# Side-chain swaps in a minibinder against a halobacterial DUF7344 protein

The surface this binder covers is mostly helical, with nonpolar side chains bordered by charged ones. It belongs to a DUF7344 domain-containing protein from Halobacteria, and the binder is a 75-residue minibinder with three helices. The structures and binding effects may look plausible, but all are computed rather than measured.

Target sequence: MEHTSRADRVNAEDVSTTNTAEQERSTAPDVVLSIVAHEHRRAILQILDQTDTEVMAISTLVERVAEHIQNGDQSADEHRQRVRTALHHIHLPKLDACGMIVHDTETNQVRKTTGEPGQELLATIESYVTRE

Starting binder: SLERLKRYKKEYEEAKEAYKRFLKNPPNGQYPFKEDAEDFKDLSLETQRKNIEYVIKAAKIILKLLDEEIKEEEQ

Every swap is in the binder. Each mutant is built on, and compared with, the best design up to that point, called the working design.

## 1. p.Glu72Lys

The binder carrying p.Glu72Lys roughly matches the starting design in predicted binding. Neither glutamate nor lysine at this helix 3 position keeps a steady contact with the target, which probably explains why reversing the charge matters so little. The swap is not kept.

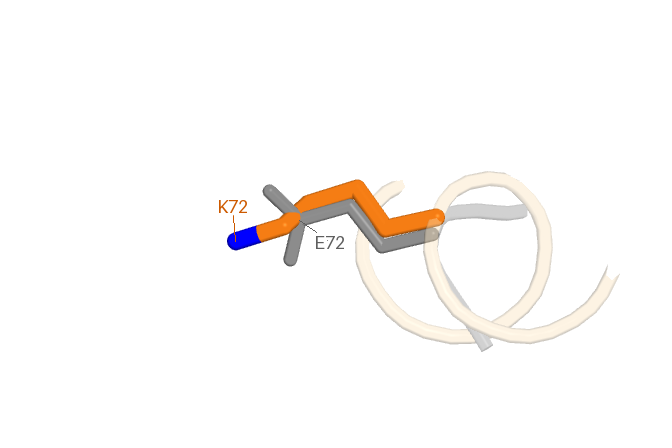
The p.Glu72Lys site, with the old side chain gray and the new one orange; target residues, blue in these close-ups, are too distant to appear here. Throughout, dashed lines are the polar contacts of just the one model drawn; only those that persist from model to model count as bonds in the text.

## 2. p.Leu43Phe

Checked in silico, p.Leu43Phe looks like a wash. The loop leucine rests against target His38, and the larger phenylalanine reaches target Glu39 too. Meanwhile, binder Asp36 loses its salt bridges to target Arg41 and Lys94. These changes may cancel, or may each be minor. Leucine stays.

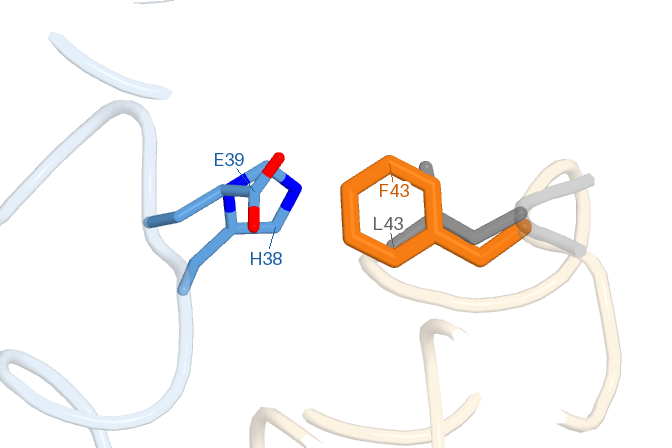
The p.Leu43Phe swap beside target His38 and Glu39.

## 3. p.Arg4Tyr

The modeled complex suggests that p.Arg4Tyr loosens binding greatly. In helix 1, arginine lies against target Gln23, whereas tyrosine finds no lasting partner. The binder shifts, separating its Tyr8 from target Pro29 and its Phe40 from target Ala37, and breaking the hydrogen bond from its Asp36 to target Ser34. A flexible, positive side chain may suit this acidic stretch of the target better than a ring. Arginine stays.

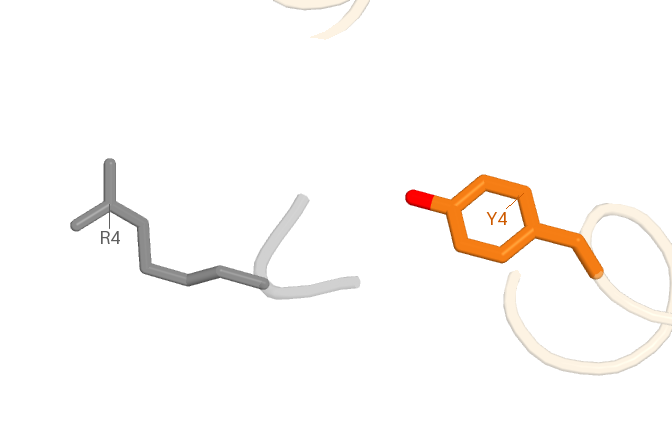
The p.Arg4Tyr site, with the old binder laid onto the new pose and no target residue near enough to draw.

## 4. p.Tyr54Ile

With p.Tyr54Ile, predicted affinity falls. This helix 3 tyrosine touches target Val36, Arg42, Glu126 and Val129, and hydrogen-bonds to that glutamate. Isoleucine keeps only the arginine contact, presumably because it lacks the reach and the hydroxyl. The pose moves, bringing binder Ala59 onto target Leu33 and parting binder Asp36 from target Lys94. The mutant is dropped.

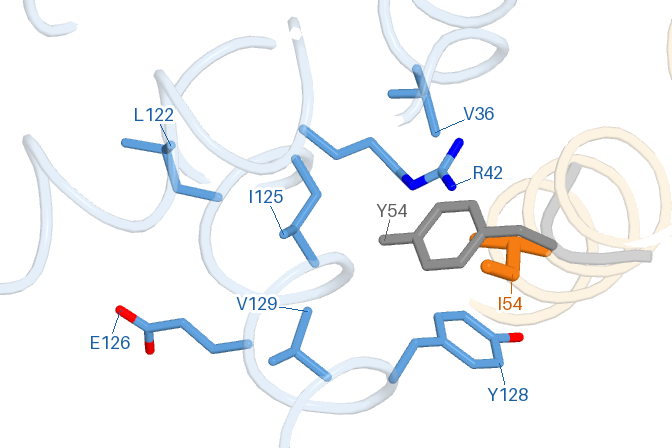
The p.Tyr54Ile swap among target residues including Val36, Arg42, Glu126 and Val129.

## 5. p.Glu11Asn

The model says p.Glu11Asn weakens the interface. Both side chains sit against target Pro29 from helix 1. Binder Asp36 loses its salt bridges, while binder Tyr54 gains target Ile125 and binder Ala59 gains target Leu33. Mutant 2 loses the same bridges without a net penalty, so the contacts don't clearly explain this result. The swap is discarded.

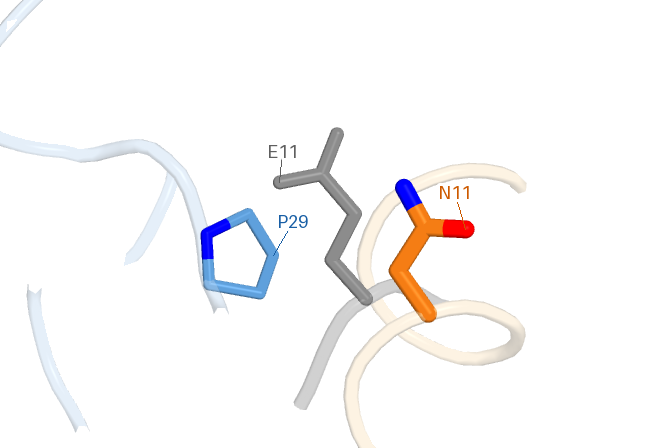
The p.Glu11Asn swap next to target Pro29.

## 6. p.Ala15Gly

For p.Ala15Gly, the computed binding call is an improvement. This helix 1 position only grazes target Leu33, before and after. Binder Tyr54 picks up target Ile125 and binder Asp36 loses its salt bridges, but both also happen in the weaker mutant 5. Glycine usually costs helix stability; removing the methyl might let the helices settle differently, though the contacts leave the cause open. This becomes the working design.

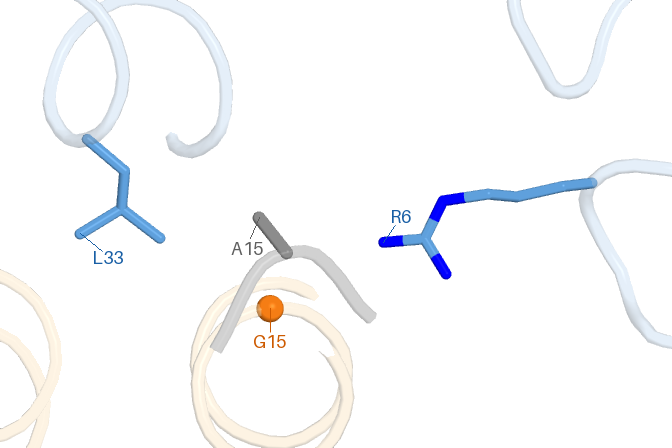
The p.Ala15Gly swap with target Arg6 and Leu33.

## 7. p.Ala59Phe

The binder carrying p.Ala59Phe is predicted to underperform the working design. From helix 3, phenylalanine presses on target Leu33, which alanine only brushes, and the binder repositions. Its Tyr12 gains a hydrogen bond to target Asp30 and its Ile62 meets target Leu33. However, its Tyr8 and Glu11 leave target Pro29, and its Tyr54 loses the hydrogen bond to target Glu126. The ring seems to act as a wedge, and alanine stays.

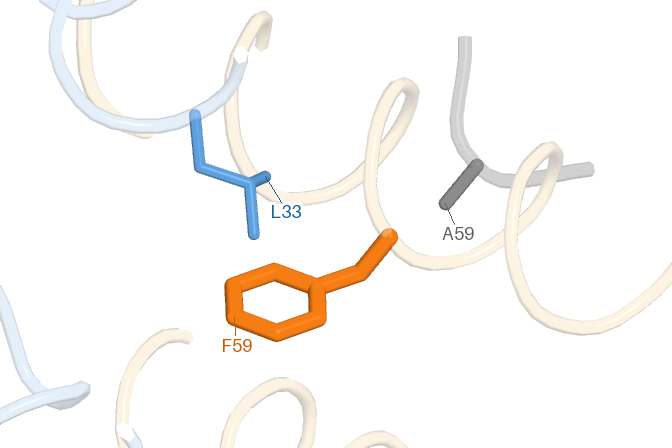
The p.Ala59Phe swap beside target Leu33.

## 8. p.Glu11Gly + p.Glu14Lys

In silico, p.Glu11Gly + p.Glu14Lys looks like an upgrade. In helix 1, Gly11 gives up most of the contact with target Pro29, and position 14 has no steady partner either way. Binder Tyr8 now touches and hydrogen-bonds to target Thr27, and binder Asp36 regains its salt bridge to target Arg41. Shedding negative charge may help against an acidic target, as might the extra room, but neither swap can be credited alone. Both are carried forward.

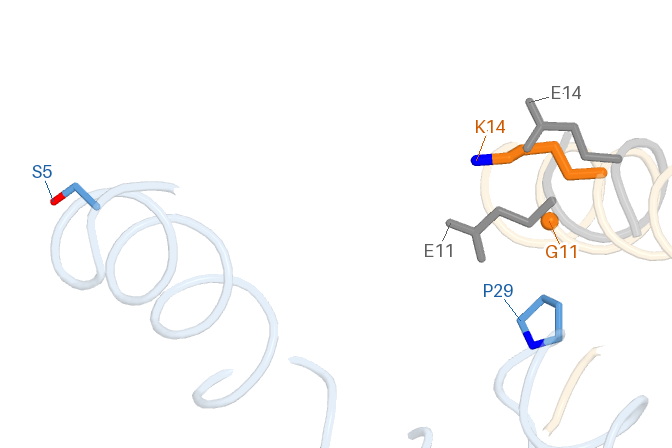
The p.Glu11Gly + p.Glu14Lys swaps with target Ser5 and Pro29.

## 9. p.Lys60Glu

The modeled complex suggests that p.Lys60Glu leaves binding about where it is. Neither residue at this helix 3 position engages the target steadily. The bridge from binder Asp36 to target Arg41 disappears again, another hint that it contributes little. The working design keeps lysine.

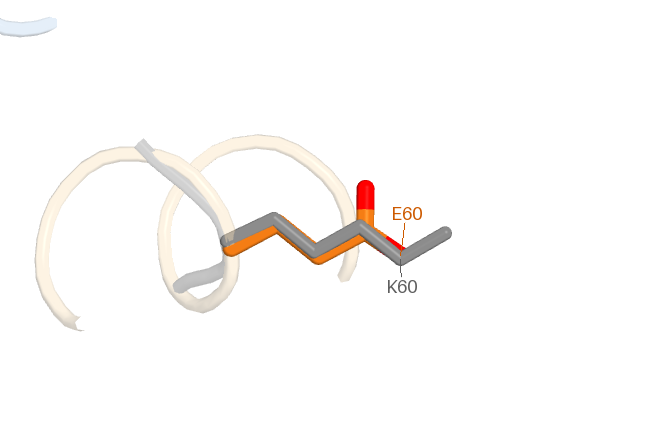
The p.Lys60Glu site, with no target residue within drawing range.

## 10. p.Tyr54Glu + p.Val55Ile

With p.Tyr54Glu + p.Val55Ile, expected affinity falls sharply. In the working design, Tyr54 spans target Val36, Arg42 and Val129 and hydrogen-bonds to target Glu126, while binder Val55 covers target Leu33, Val36 and Ala37. The mutant cannot be placed reliably, so its contacts are unknown. A carboxylate beside nonpolar residues and another glutamate is a plausible problem, but isoleucine could also crowd the site. Neither swap is kept.

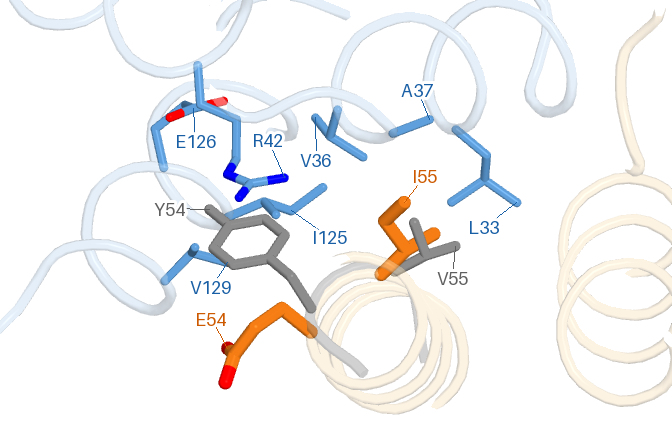
The p.Tyr54Glu + p.Val55Ile swaps with target residues including Leu33, Val36, Ala37, Arg42 and Glu126.

## 11. p.Phe40His

The model says p.Phe40His leaves the interface about as strong as before. Histidine on helix 2 keeps phenylalanine's contacts with target Ala37 and His38, suggesting that the site tolerates polarity. Binder Asn51 gains a hydrogen bond to the target Ala37 backbone, and binder Tyr54 leans on target Glu126. In exchange, binder Tyr8 lets go of target Thr27, and binder Asp36 loses its bridge to target Arg41. The swap is not adopted.

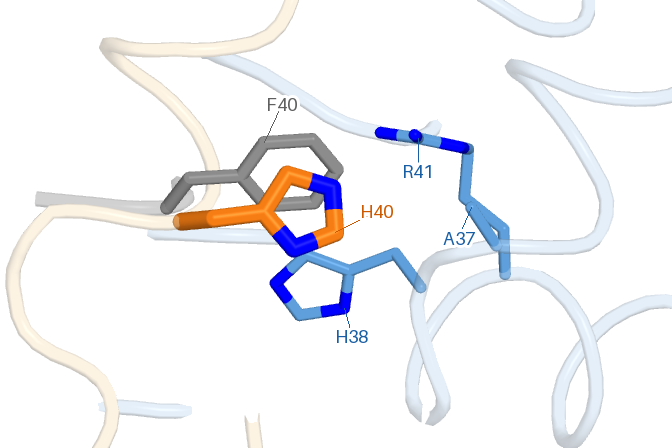
The p.Phe40His swap near target Ala37, His38 and Arg41.

## 12. p.Tyr8Phe + p.Ile62Gly

For p.Tyr8Phe + p.Ile62Gly, the predicted call is much weaker binding. Lacking the hydroxyl, binder Phe8 keeps target Pro29 but loses target Glu24 and Thr27, including the hydrogen bond to the threonine. Binder Gly62 loses isoleucine's hold on target Leu121 and Ile125, and the salt bridge from binder Arg7 to target Glu24 also goes. New contacts from binder Tyr54 to target Glu126 and binder Ala59 to target Leu33 apparently cannot compensate. Either swap could be responsible, and both are dropped.

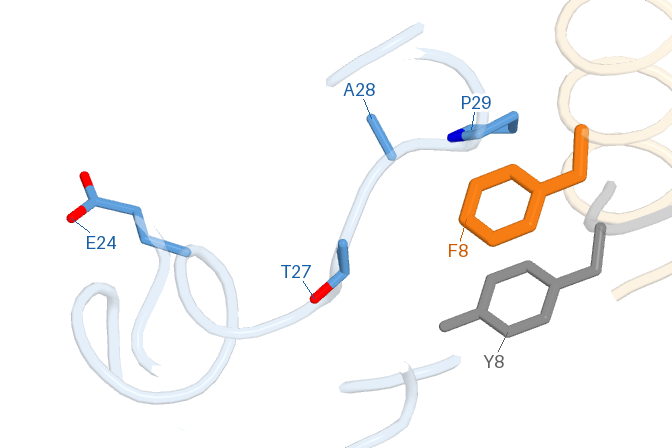
The p.Tyr8Phe swap with target Glu24, Thr27, Ala28 and Pro29.

## 13. p.Tyr19His + p.Lys57Pro

The binder carrying p.Tyr19His + p.Lys57Pro falls far short of the working design in predicted binding. Beforehand, binder Tyr19 skims target Leu33 and Ala37, and binder Lys57 lies against target Val129. Afterward, no trustworthy arrangement of the complex emerges. Proline lacks a backbone NH and likely disrupts helix 3, although the histidine's share cannot be separated out. The pair is rejected.

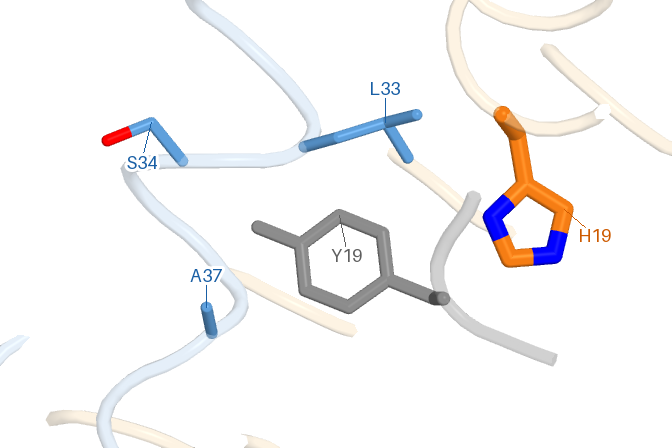
The p.Tyr19His swap, with the mutant laid onto the earlier design's pose beside target Leu33, Ser34 and Ala37.

## 14. p.Tyr12Trp + p.Leu65Trp

Checked computationally, p.Tyr12Trp + p.Leu65Trp looks like a downgrade. Binder Trp12 keeps tyrosine's contacts with target Pro29, Val32 and Leu33, and binder Trp65 settles on target Thr124 and Tyr128, which leucine hardly reaches. However, binder Arg7 and Tyr8 lose target Glu24, and that tyrosine's hydrogen bond to target Thr27 moves to the backbone. Added bulk at either site may disturb how helix 1 sits. Neither swap is carried forward.

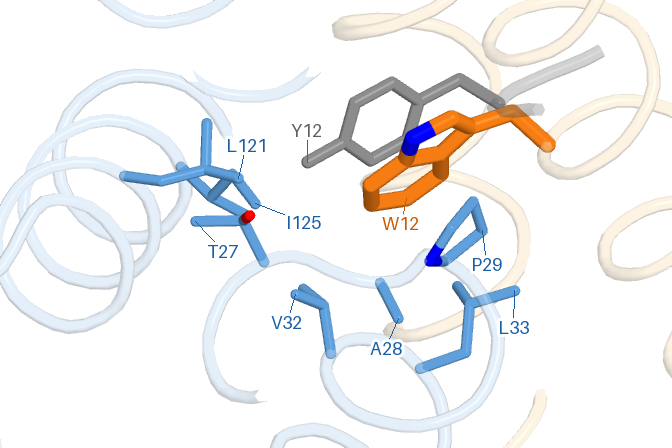
The p.Tyr12Trp swap among target residues including Pro29, Val32 and Leu33.

## 15. p.Asn51Tyr + p.Ile61Phe

Modeling suggests that p.Asn51Tyr + p.Ile61Phe loosens binding severely. Binder Asn51 tucks against target Ala37 and hydrogen-bonds to target Arg42 and the target Glu39 backbone, while binder Ile61 meets target Tyr128. The mutant's placement is too uncertain to read contacts from. Tyrosine probably cannot reproduce asparagine's compact polar network, but phenylalanine may contribute to the loss too. The working design stands.

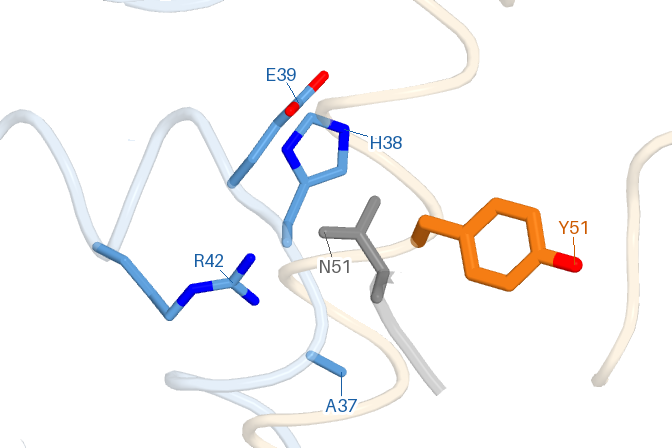
The p.Asn51Tyr swap, with the mutant laid onto the earlier design's pose near target Ala37, His38, Glu39 and Arg42.

## 16. p.Phe40Gln

With p.Phe40Gln, predicted affinity rises. Glutamine trades the ring's packing against target Ala37 and His38 for a hydrogen bond to that alanine's backbone. Binder Asn51 bonds to the same backbone and meets target His38. Binder Arg4 replaces binder Tyr8 against target Glu24, and binder Asp36 loses its bridge to target Arg41. The new Asn51 bond also appears with histidine, to no net benefit, so glutamine's own bond is a likelier explanation. The swap is kept.

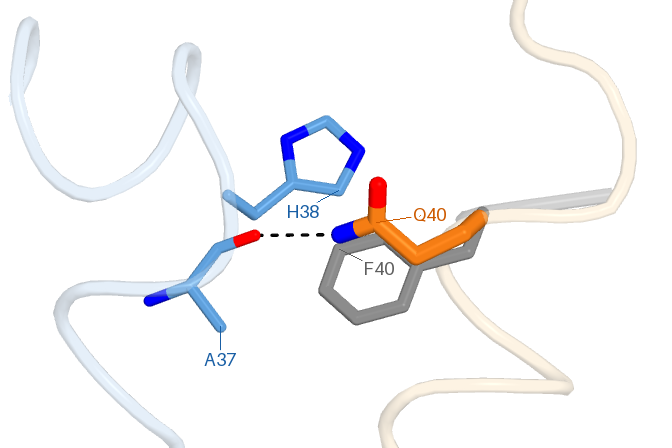
The p.Phe40Gln swap beside target Ala37 and His38.

## The resulting design and what the target wants

The best design overall is mutant 16, which carries p.Glu11Gly + p.Glu14Lys + p.Ala15Gly + p.Phe40Gln. It is predicted to bind far better than the starting binder, and its interface is modeled with confidence.

Final binder: SLERLKRYKKGYEKGKEAYKRFLKNPPNGQYPFKEDAEDQKDLSLETQRKNIEYVIKAAKIILKLLDEEIKEEEQ

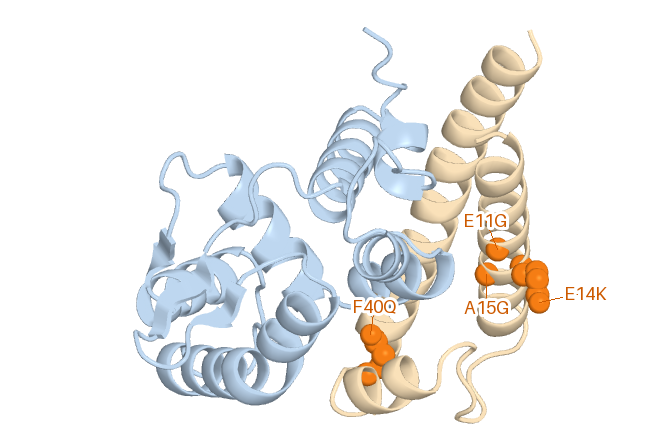
The whole final complex, with the target pale blue, the binder pale orange and side chains that differ from the start as orange spheres.

The predictions favor a binder whose helix 3 covers the target's nonpolar patch. Binder Tyr54 has the clearest support, offering a ring for target Val36, Arg42, Ile125 and Val129 and a hydroxyl for target Glu126. Aliphatic side chains at binder positions 55, 61 and 62 cover the area around target Leu33 and Ile125, and a small amide at binder position 51 supplies hydrogen bonds, though these four are tested only in paired swaps.

On helix 1, the favored set is Arg4, which pairs with target Glu24 in the final model, plus the binder's Tyr8 and Tyr12 around target Pro29. Glycine is favored at binder position 15, and at 11 when accompanied by Lys14. At binder position 40, a flexible amide that reaches the target backbone does better than either ring.

The predictions argue against tyrosine at binder position 4, asparagine at 11, isoleucine at 54 and phenylalanine at 59. Paired swaps also caution against proline or glycine in helix 3 and against enlarging residues already at the interface. Reversing charge at binder positions 60 and 72 gains nothing, and the salt bridges of binder Asp36 appear dispensable. Above all, the models favor swaps that leave the main tyrosine contacts in place over those that simply add bulk.